Biochemist: The target is an ACT domain-containing protein from a Rhodospirillaceae bacterium: MSADFHRPQPSSGHNKPTTYDFVVYAEATPDVMPRVLDQFAKRSLVSTRWYSASVDGFAPQLQIDVRVSGVDEHQACHIARCLERLVHVQEVATARG

The starting antibody Fv, numbered sequentially along each chain, is: VH: QVQLQQSGADLVRPGASVKLSCTASGFTITYKNIHWVKQRPEQGLEWIGRINTRNGETKYAPKFQDKATLTADTSSNTAYLQLSSLTSEDTAVYYCGRGFGASSWGQGTTLTVSS VL: DIVMTQSQKLMSTSVGDRVSITCKASQIVSDQVAWYQQKPGQSPKPLIYLANRQLTGVPDRFTGSGSGTDFTLTINNVQSDDLADYFCLQFYRPPLTFGAGTKLELK

Co-folded model of the target and the binder:
């Protein structure tokens, strides 16, 4: 196969990350985890790490932490906006992995 | 693109009440937690409380329990902070923000309580 | 209430230096700590989430560390644009509480 396609890579530096953590706080309902993970699956993204845990607070909440590689910051911000629109999702933080 | 736009500066007399607004653009406040924070000159930040706009549930810091009332109107995409029985101690900048710790804050509203 | 203590109120530095700003919680707060930058006349801007996660749009020279009760924000290769107030926040248990802040200035 020809290698004519330009792959995303660190441009002029070696410190531009392509790994992002999505930290999602959501109400603890049975369907929120599948809905969150579907946002990555439907984009053909395989998380390299994820976990969830109940967190202390005003009411039961889930912290859902998903690490994804192979996306740039624009894609990461877009995914974050889509996650924020999900029912029961209250906050999304996007961080470099 | 995504913003919380707060109402303009306000000058009020002691004893009065005031209602500060925080309007979202680029997202809906429905199903979000909206937090309010007070900042006085030369002082740190103080968390007032939050409202969960899904069900109207509120939580207040004990210091603000009898001072602040948080409400929201999802049809206008706006959250409100009402402060009652105003004193000079209420002179401050008030911020709204969504979520815990990671989200953007509004630009702040300066409230001046002056006799 | 959980008290967040920033023992240094003012720190003087030079461009290019490495600065560490500390924050100590009066109780264990796990990793539920955030760091904010605030410049005069502006609202606080988030830098670090969950103690050590650098938020998108934040320069790489800002790093966070710590867990439990002791937390540090480190600024490597300080730039003039970094002169600001820096606050920690715990969001482990209500009421949410902030440190009193550390002002970073040039020598």
């Amino acid at each position: 196969m020809s290698a004519d396609f330009h792959r995303p890579q660190p441009s002029s530096g070696h410190n531009k990350p392509t790994t992002y953590d999505f930290v999602v706080y959501a109400e603890a309902t049975p369907d929120v985890m599948p809905r969150v993970l579907d946002q990555f699956a439907k984009r053909s993204l395989v998380s390299t790490r994820w976990y969830s845990a109940s967190v202390d607070g005003f009411a039961p909440q889930l912290q859902i932490d998903v690490r994804v590689s192979g996306v740039d910051e624009h894609q990461a911000c877009h995914i974050a906006r889509c996650l924020e629109r999900l029912v029961h999702v209250q906050e999304v933080a996007t961080a470099r992995g | 693109q995504v913003q919380l736009q707060q109402s303009g500066a306000d000058l009020v007399r002691p004893g009065a009440s005031v209602k500060l607004s925080c309007t979202a653009s680029g997202f809906t406040i429905t199903y979000k937690n909206i937090h309010w924070v007070k900042q006085r000159p030369e002082q740190g930040l103080e968390w007032i409380g939050r409202i969960n706009t899904r069900n109207g549930e509120t939580k207040y810091a004990p210091k603000f329990q009898d001072k602040a009332t948080l409400t929201a109107d999802t049809s206008s995409n706006t959250a409100y902070l009402q402060l009652s029985s105003l004193t000079s101690e209420d002179t401050a900048v008030y911020y709204c923000g969504r979520g815990f710790g990671a989200s953007s804050w509004g630009q702040g509203t300066t409230l001046t309580v002056s006799s | 209430d959980i008290v967040m203590t920033q023992s240094q109120k003012l720190m003087s530095t030079s461009v290019g230096d490495r600065v560490s700003i500390t924050c100590k919680a009066s109780q264990i707060v796990s990793d539920q700590v955030a760091w904010y930058q605030q410049k005069p006349g502006q609202s606080p801007k988030p830098l670090i989430y969950l103690a050590n996660r650098q938020l998108t749009g934040v320069p790489d020279r800002f790093t966070g560390s710590g867990s439990g009760t002791d937390f540090t924000l480190t600024i490597n290769n300080v730039q003039s644009d970094d002169l600001a107030d820096y606050f920690c926040l715990q969001f482990y248990r209500p009421p949410l509480t902030f440190g009193a802040g550390t002002k970073l200035e040039l020598k």

Structural biologist: Every structure and binding outcome here is computed, not measured.

Biochemist: Heavy-chain R50, in CDR-H2, packs against target F58. Would R50I count as affinity-maturing?

Structural biologist: No, predicted affinity stays flat, and the parent stands. Isoleucine also meets F58, suggesting that this contact needs no charge.

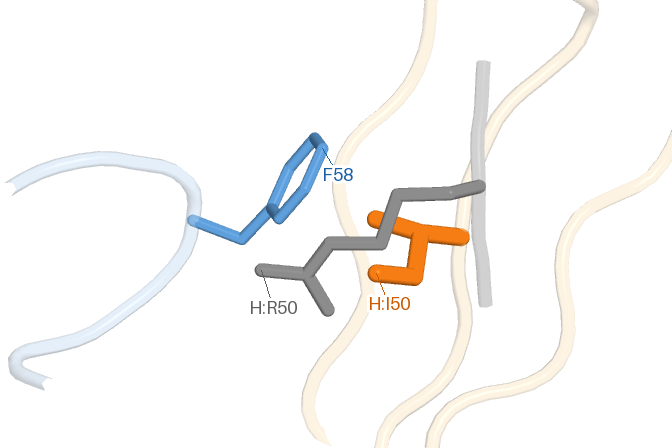
Heavy-chain R50I beside target F58, with the old side chain gray, the new one orange and target residues blue. Each close-up shows one of several predicted models, with close polar atoms joined by dashes; some don't hold up in repeat predictions, and the text doesn't count them.

Biochemist: In CDR-L3, light-chain R93 has no steady contact, while P94 rests on target F58. Describe the effect of R93Y with P94F.

Structural biologist: Predicted affinity falls sharply. Y93 finds no lasting partner and F94 still meets F58, so the contacts don't explain it. Losing proline's rigidity might matter, but neither mutation is isolated.

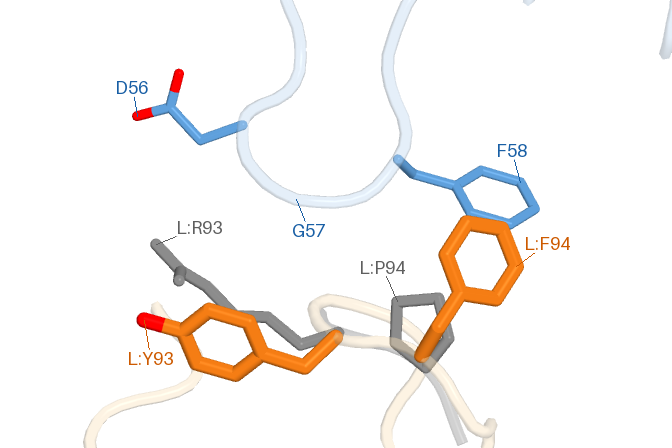
Light-chain R93Y and P94F with target D56, G57 and F58.

Biochemist: Do heavy-chain R50V, at the F58 contact, and light-chain L55A, where leucine grazes target A93 through R96, weaken or strengthen the grip?

Structural biologist: They weaken the predicted grip. V50 keeps F58, A55 only brushes T94, and heavy-chain R98 loses its salt bridge to target E84. Since R50I is tolerated, I suspect the shrunken leucine, though valine could contribute.

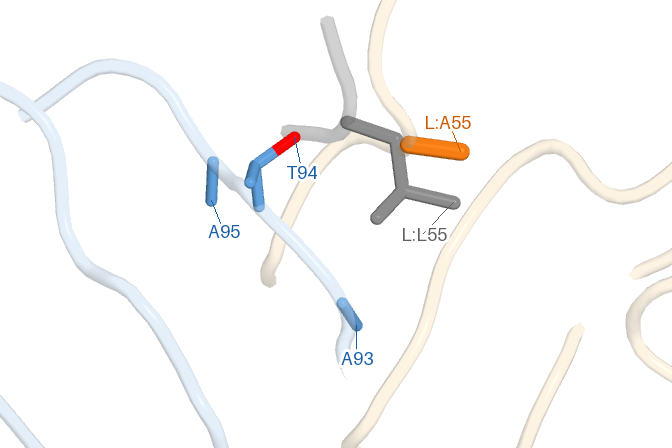
Light-chain L55A with target A93, T94 and A95.

Biochemist: Light-chain Y92 skims target D56. Assume Y92H is introduced. Is binding predicted to drop?

Structural biologist: No, it's predicted to stay level. Histidine makes no steady contact, so the original touch probably contributes little.

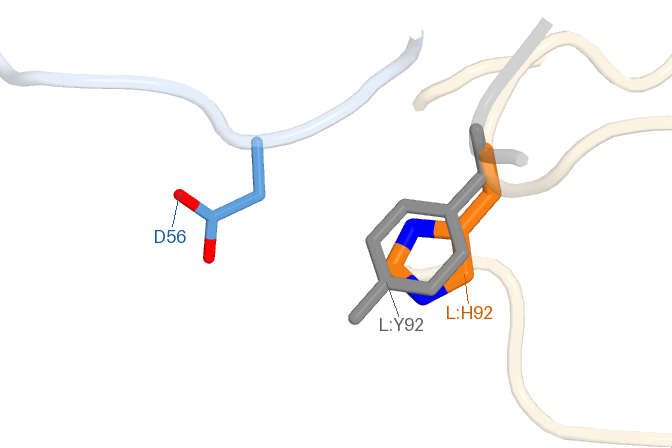
Light-chain Y92H near target D56.

Biochemist: Heavy-chain R98 pairs with target E84, and light-chain Q54 packs and hydrogen-bonds with target R96. Would R98K plus Q54Y mature affinity?

Structural biologist: No, they erode predicted affinity. Lysine keeps the salt bridge, but tyrosine loses the hydrogen bonds and only grazes T94 through R96. That loss is the likelier cause, though the mutations come together.

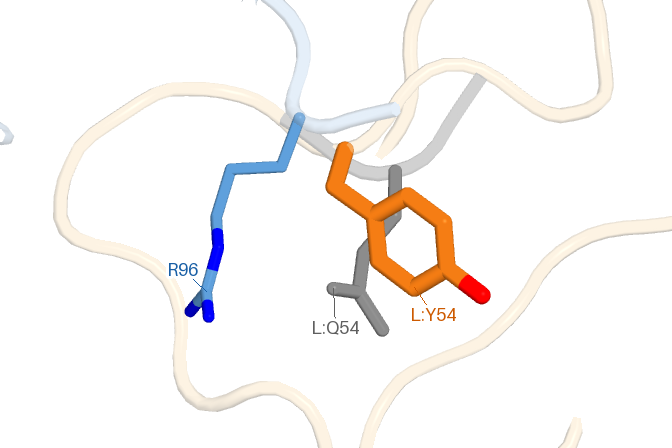
Light-chain Q54Y beside target R96.

Biochemist: Heavy-chain N52 lightly touches target E27 and Q90. How does predicted affinity respond to N52V?

Structural biologist: It holds steady. Valine has no lasting contact, and those faint touches appear dispensable in this parent.

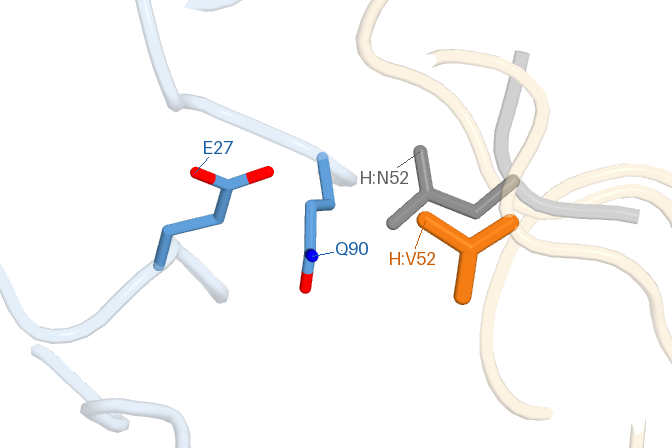
Heavy-chain N52V near target E27 and Q90.

Biochemist: Heavy-chain Y31, in CDR-H1, brushes target V89 and Q90. Does Y31I loosen or tighten the grip?

Structural biologist: Neither, the modelled grip is essentially unchanged. Isoleucine makes no steady contact, while heavy-chain N33 gains contacts with Q90, perhaps compensating.

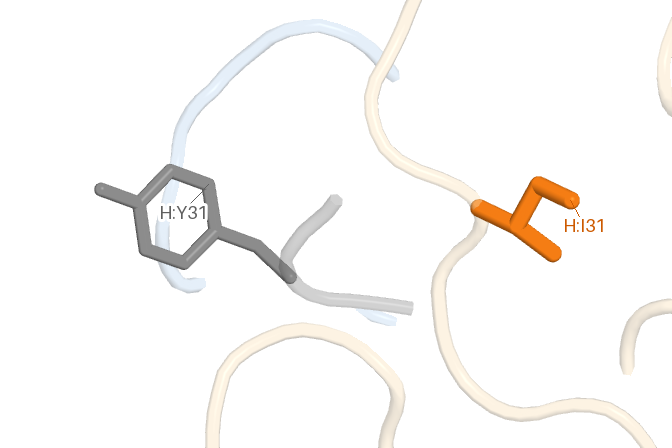
Heavy-chain Y31I, with the old binder laid onto the new pose and no target residue close enough to draw.

Biochemist: Light-chain F91 just reaches target Y25. With F91N, is binding expected to drop?

Structural biologist: Yes, it's predicted to drop. Asparagine has no stable partner, light-chain Y49 stops packing on Y25, and light-chain Q54 loses its backbone bond to target R96. The ring may support neighboring binder residues despite touching little itself.

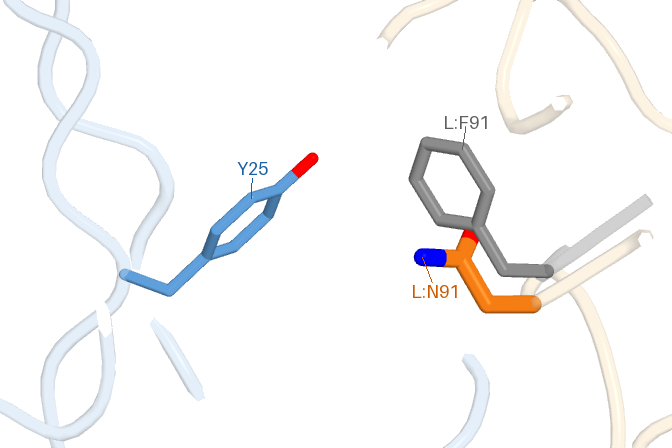
Light-chain F91N near target Y25.

Biochemist: Heavy-chain R54 packs and forms a salt bridge with target E27, and light-chain L55 grazes target A93 through R96. Is R54Y with L55N affinity-maturing?

Structural biologist: No, predicted affinity erodes severely, and the candidate has no reliable modelled pose. Removing a charge pair or making a greasy position polar could each be responsible.

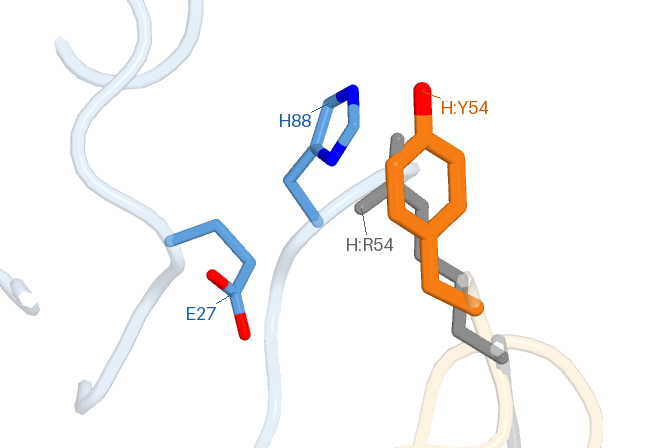
Heavy-chain R54Y with target E27 and H88.

Biochemist: Light-chain T56, in CDR-L2, sits against target Y20, E73, T94 and A95, bonding backbone to backbone with T94. Describe the change with T56V.

Structural biologist: Predicted affinity rises, and this candidate becomes the parent. Valine keeps all those contacts. It replaces a hydroxyl with a methyl at similar size, which probably suits the nonpolar surfaces of Y20 and A95.

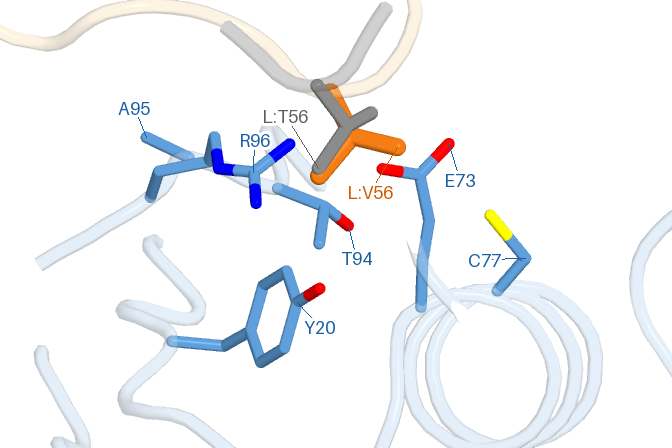
Light-chain T56V among target Y20, E73, C77, T94, A95 and R96.

Biochemist: Heavy-chain F100, in CDR-H3, packs on target F58 and bonds through its backbone to E91. Does F100E, together with light-chain V56N at the site we just discussed, strengthen or weaken the grip?

Structural biologist: The predicted grip weakens greatly, with no trustworthy pose to inspect. Both mutations put polar groups where hydrophobic ones pack, and glutamate might repel E91, but I can't divide the blame.

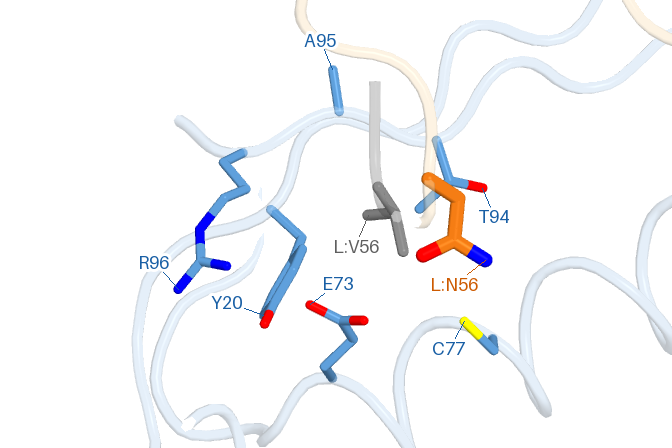
Light-chain V56N, laid onto the earlier design's pose, with target Y20, E73, C77, T94, A95 and R96.

Biochemist: Heavy-chain A102 packs on target A93, and its backbone bonds to E91. Suppose we have A102N. Does predicted binding drop?

Structural biologist: No, it stays level, so the parent remains. Asparagine hydrogen-bonds to V92 and T94 and packs along V92 through T94. The cost of stripping water from its amide may cancel those gains.

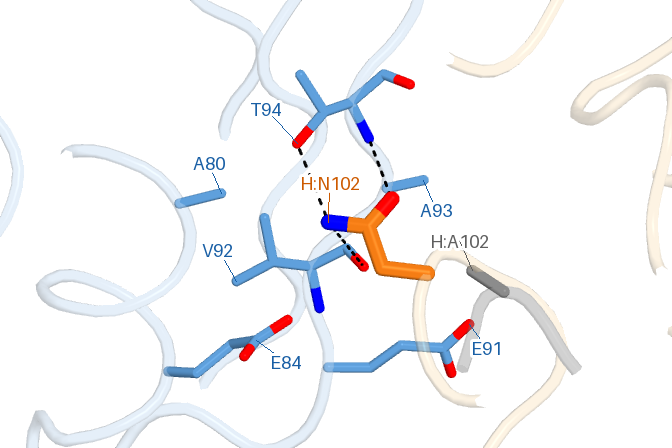
Heavy-chain A102N with target A80, E84, E91, V92, A93 and T94.

Biochemist: Light-chain N52 has no steady target contact. Would N52S mature affinity?

Structural biologist: No, predicted affinity is flat. Serine doesn't engage the target either, which likely explains the indifference.

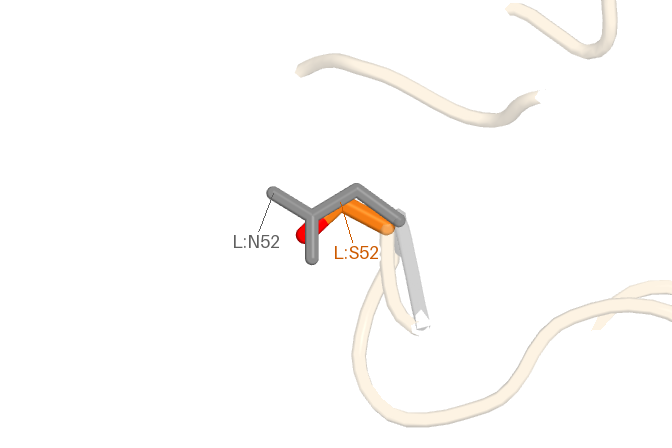
Light-chain N52S, with no target residue near enough to draw.

Biochemist: In the current parent, heavy-chain N33 only grazes target Q61 and Q90. What does N33L do to predicted affinity?

Structural biologist: It rises, giving a new parent. Leucine packs against A59 and Q90, and heavy-chain K59 gains a hydrogen bond to the backbone of target G57. A hydrophobic side chain seems to fill this space better.

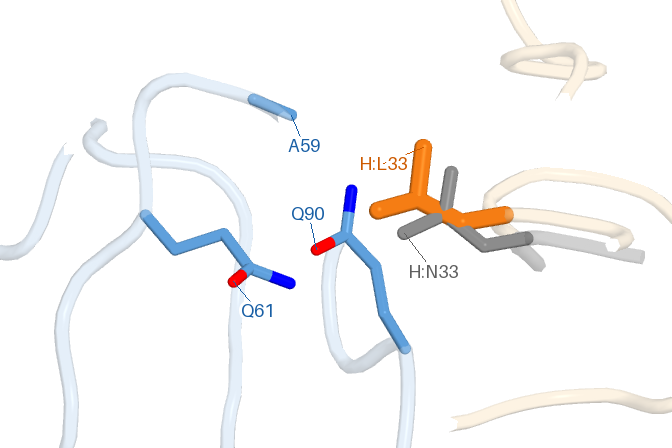
Heavy-chain N33L with target A59, Q61 and Q90.

Biochemist: Heavy-chain A102 contacts target E91 and A93, while light-chain framework residue Y49 lies on target V23, Y25 and A93. Do A102N and Y49W together weaken or strengthen the grip?

Structural biologist: They strengthen the predicted grip, and both carry forward. N102 again bonds to V92 and T94. W49 keeps tyrosine's packing, hydrogen-bonds to Y25 and reaches target F58, which heavy-chain L33 and H35 now also contact. A102N alone is neutral in the earlier parent, so the larger ring may drive the gain, but Y49W never appears alone and they may cooperate.

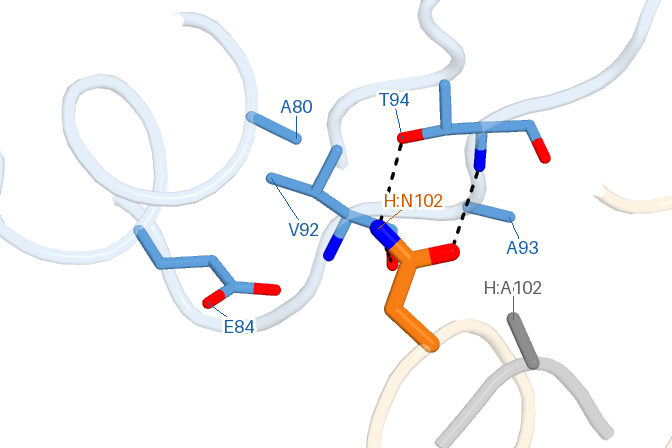
Heavy-chain A102N, with the old binder laid onto the new pose, beside target A80, E84, V92, A93 and T94.

Biochemist: Light-chain R53 forms salt bridges with target D21 and D65. Given R53S, is binding predicted to drop?

Structural biologist: No, it's predicted to stay level, and the parent is kept. Serine loses both bridges and merely brushes A95. Water may screen those charge pairs enough that they add little.

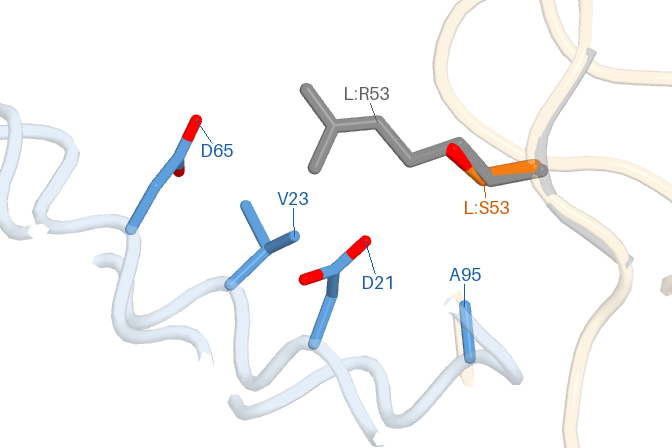
Light-chain R53S with target D21, V23, D65 and A95.

Biochemist: Which design is best overall?

Structural biologist: The one with heavy-chain N33L and A102N plus light-chain Y49W and T56V. It has a confidently modelled interface and is predicted to bind far better than the start: VH: QVQLQQSGADLVRPGASVKLSCTASGFTITYKLIHWVKQRPEQGLEWIGRINTRNGETKYAPKFQDKATLTADTSSNTAYLQLSSLTSEDTAVYYCGRGFGNSSWGQGTTLTVSS VL: DIVMTQSQKLMSTSVGDRVSITCKASQIVSDQVAWYQQKPGQSPKPLIWLANRQLVGVPDRFTGSGSGTDFTLTINNVQSDDLADYFCLQFYRPPLTFGAGTKLELK

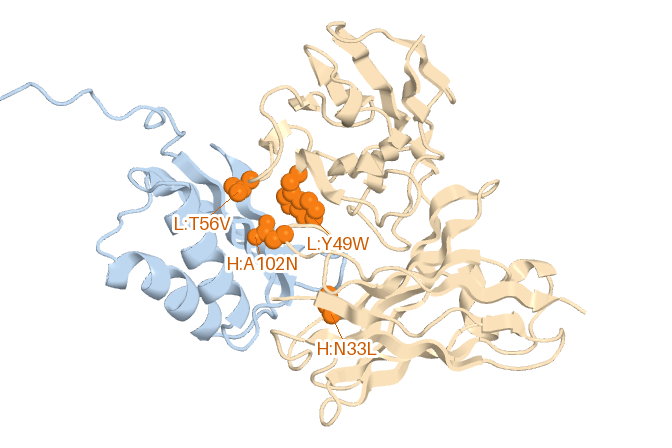
The final complex, with the target pale blue, the binder pale orange and side chains that differ from the start as orange spheres.

Biochemist: So what does this target want from a binder?

Structural biologist: The predictions favor hydrophobic packing around target F58 and A59, supplied by heavy-chain L33 and F100 and light-chain F91. They favor a large aromatic at light-chain 49 over target V23, Y25 and A93, at least alongside heavy-chain N102, which hydrogen-bonds to the target's V92 to T94 strand. Light-chain 56 suits a compact nonpolar side chain against target Y20 and A95.

Around that core, they favor keeping light-chain Q54 bonded to target R96, and positive charges at heavy-chain 54 and 98 facing target E27 and E84, although none is tested alone. The salt bridges of light-chain R53 look optional.

Avoid a small polar replacement for light-chain F91. On the weaker evidence of paired mutations, also avoid polar residues at heavy-chain 100 and light-chain 56, and leave light-chain L55 and P94 intact.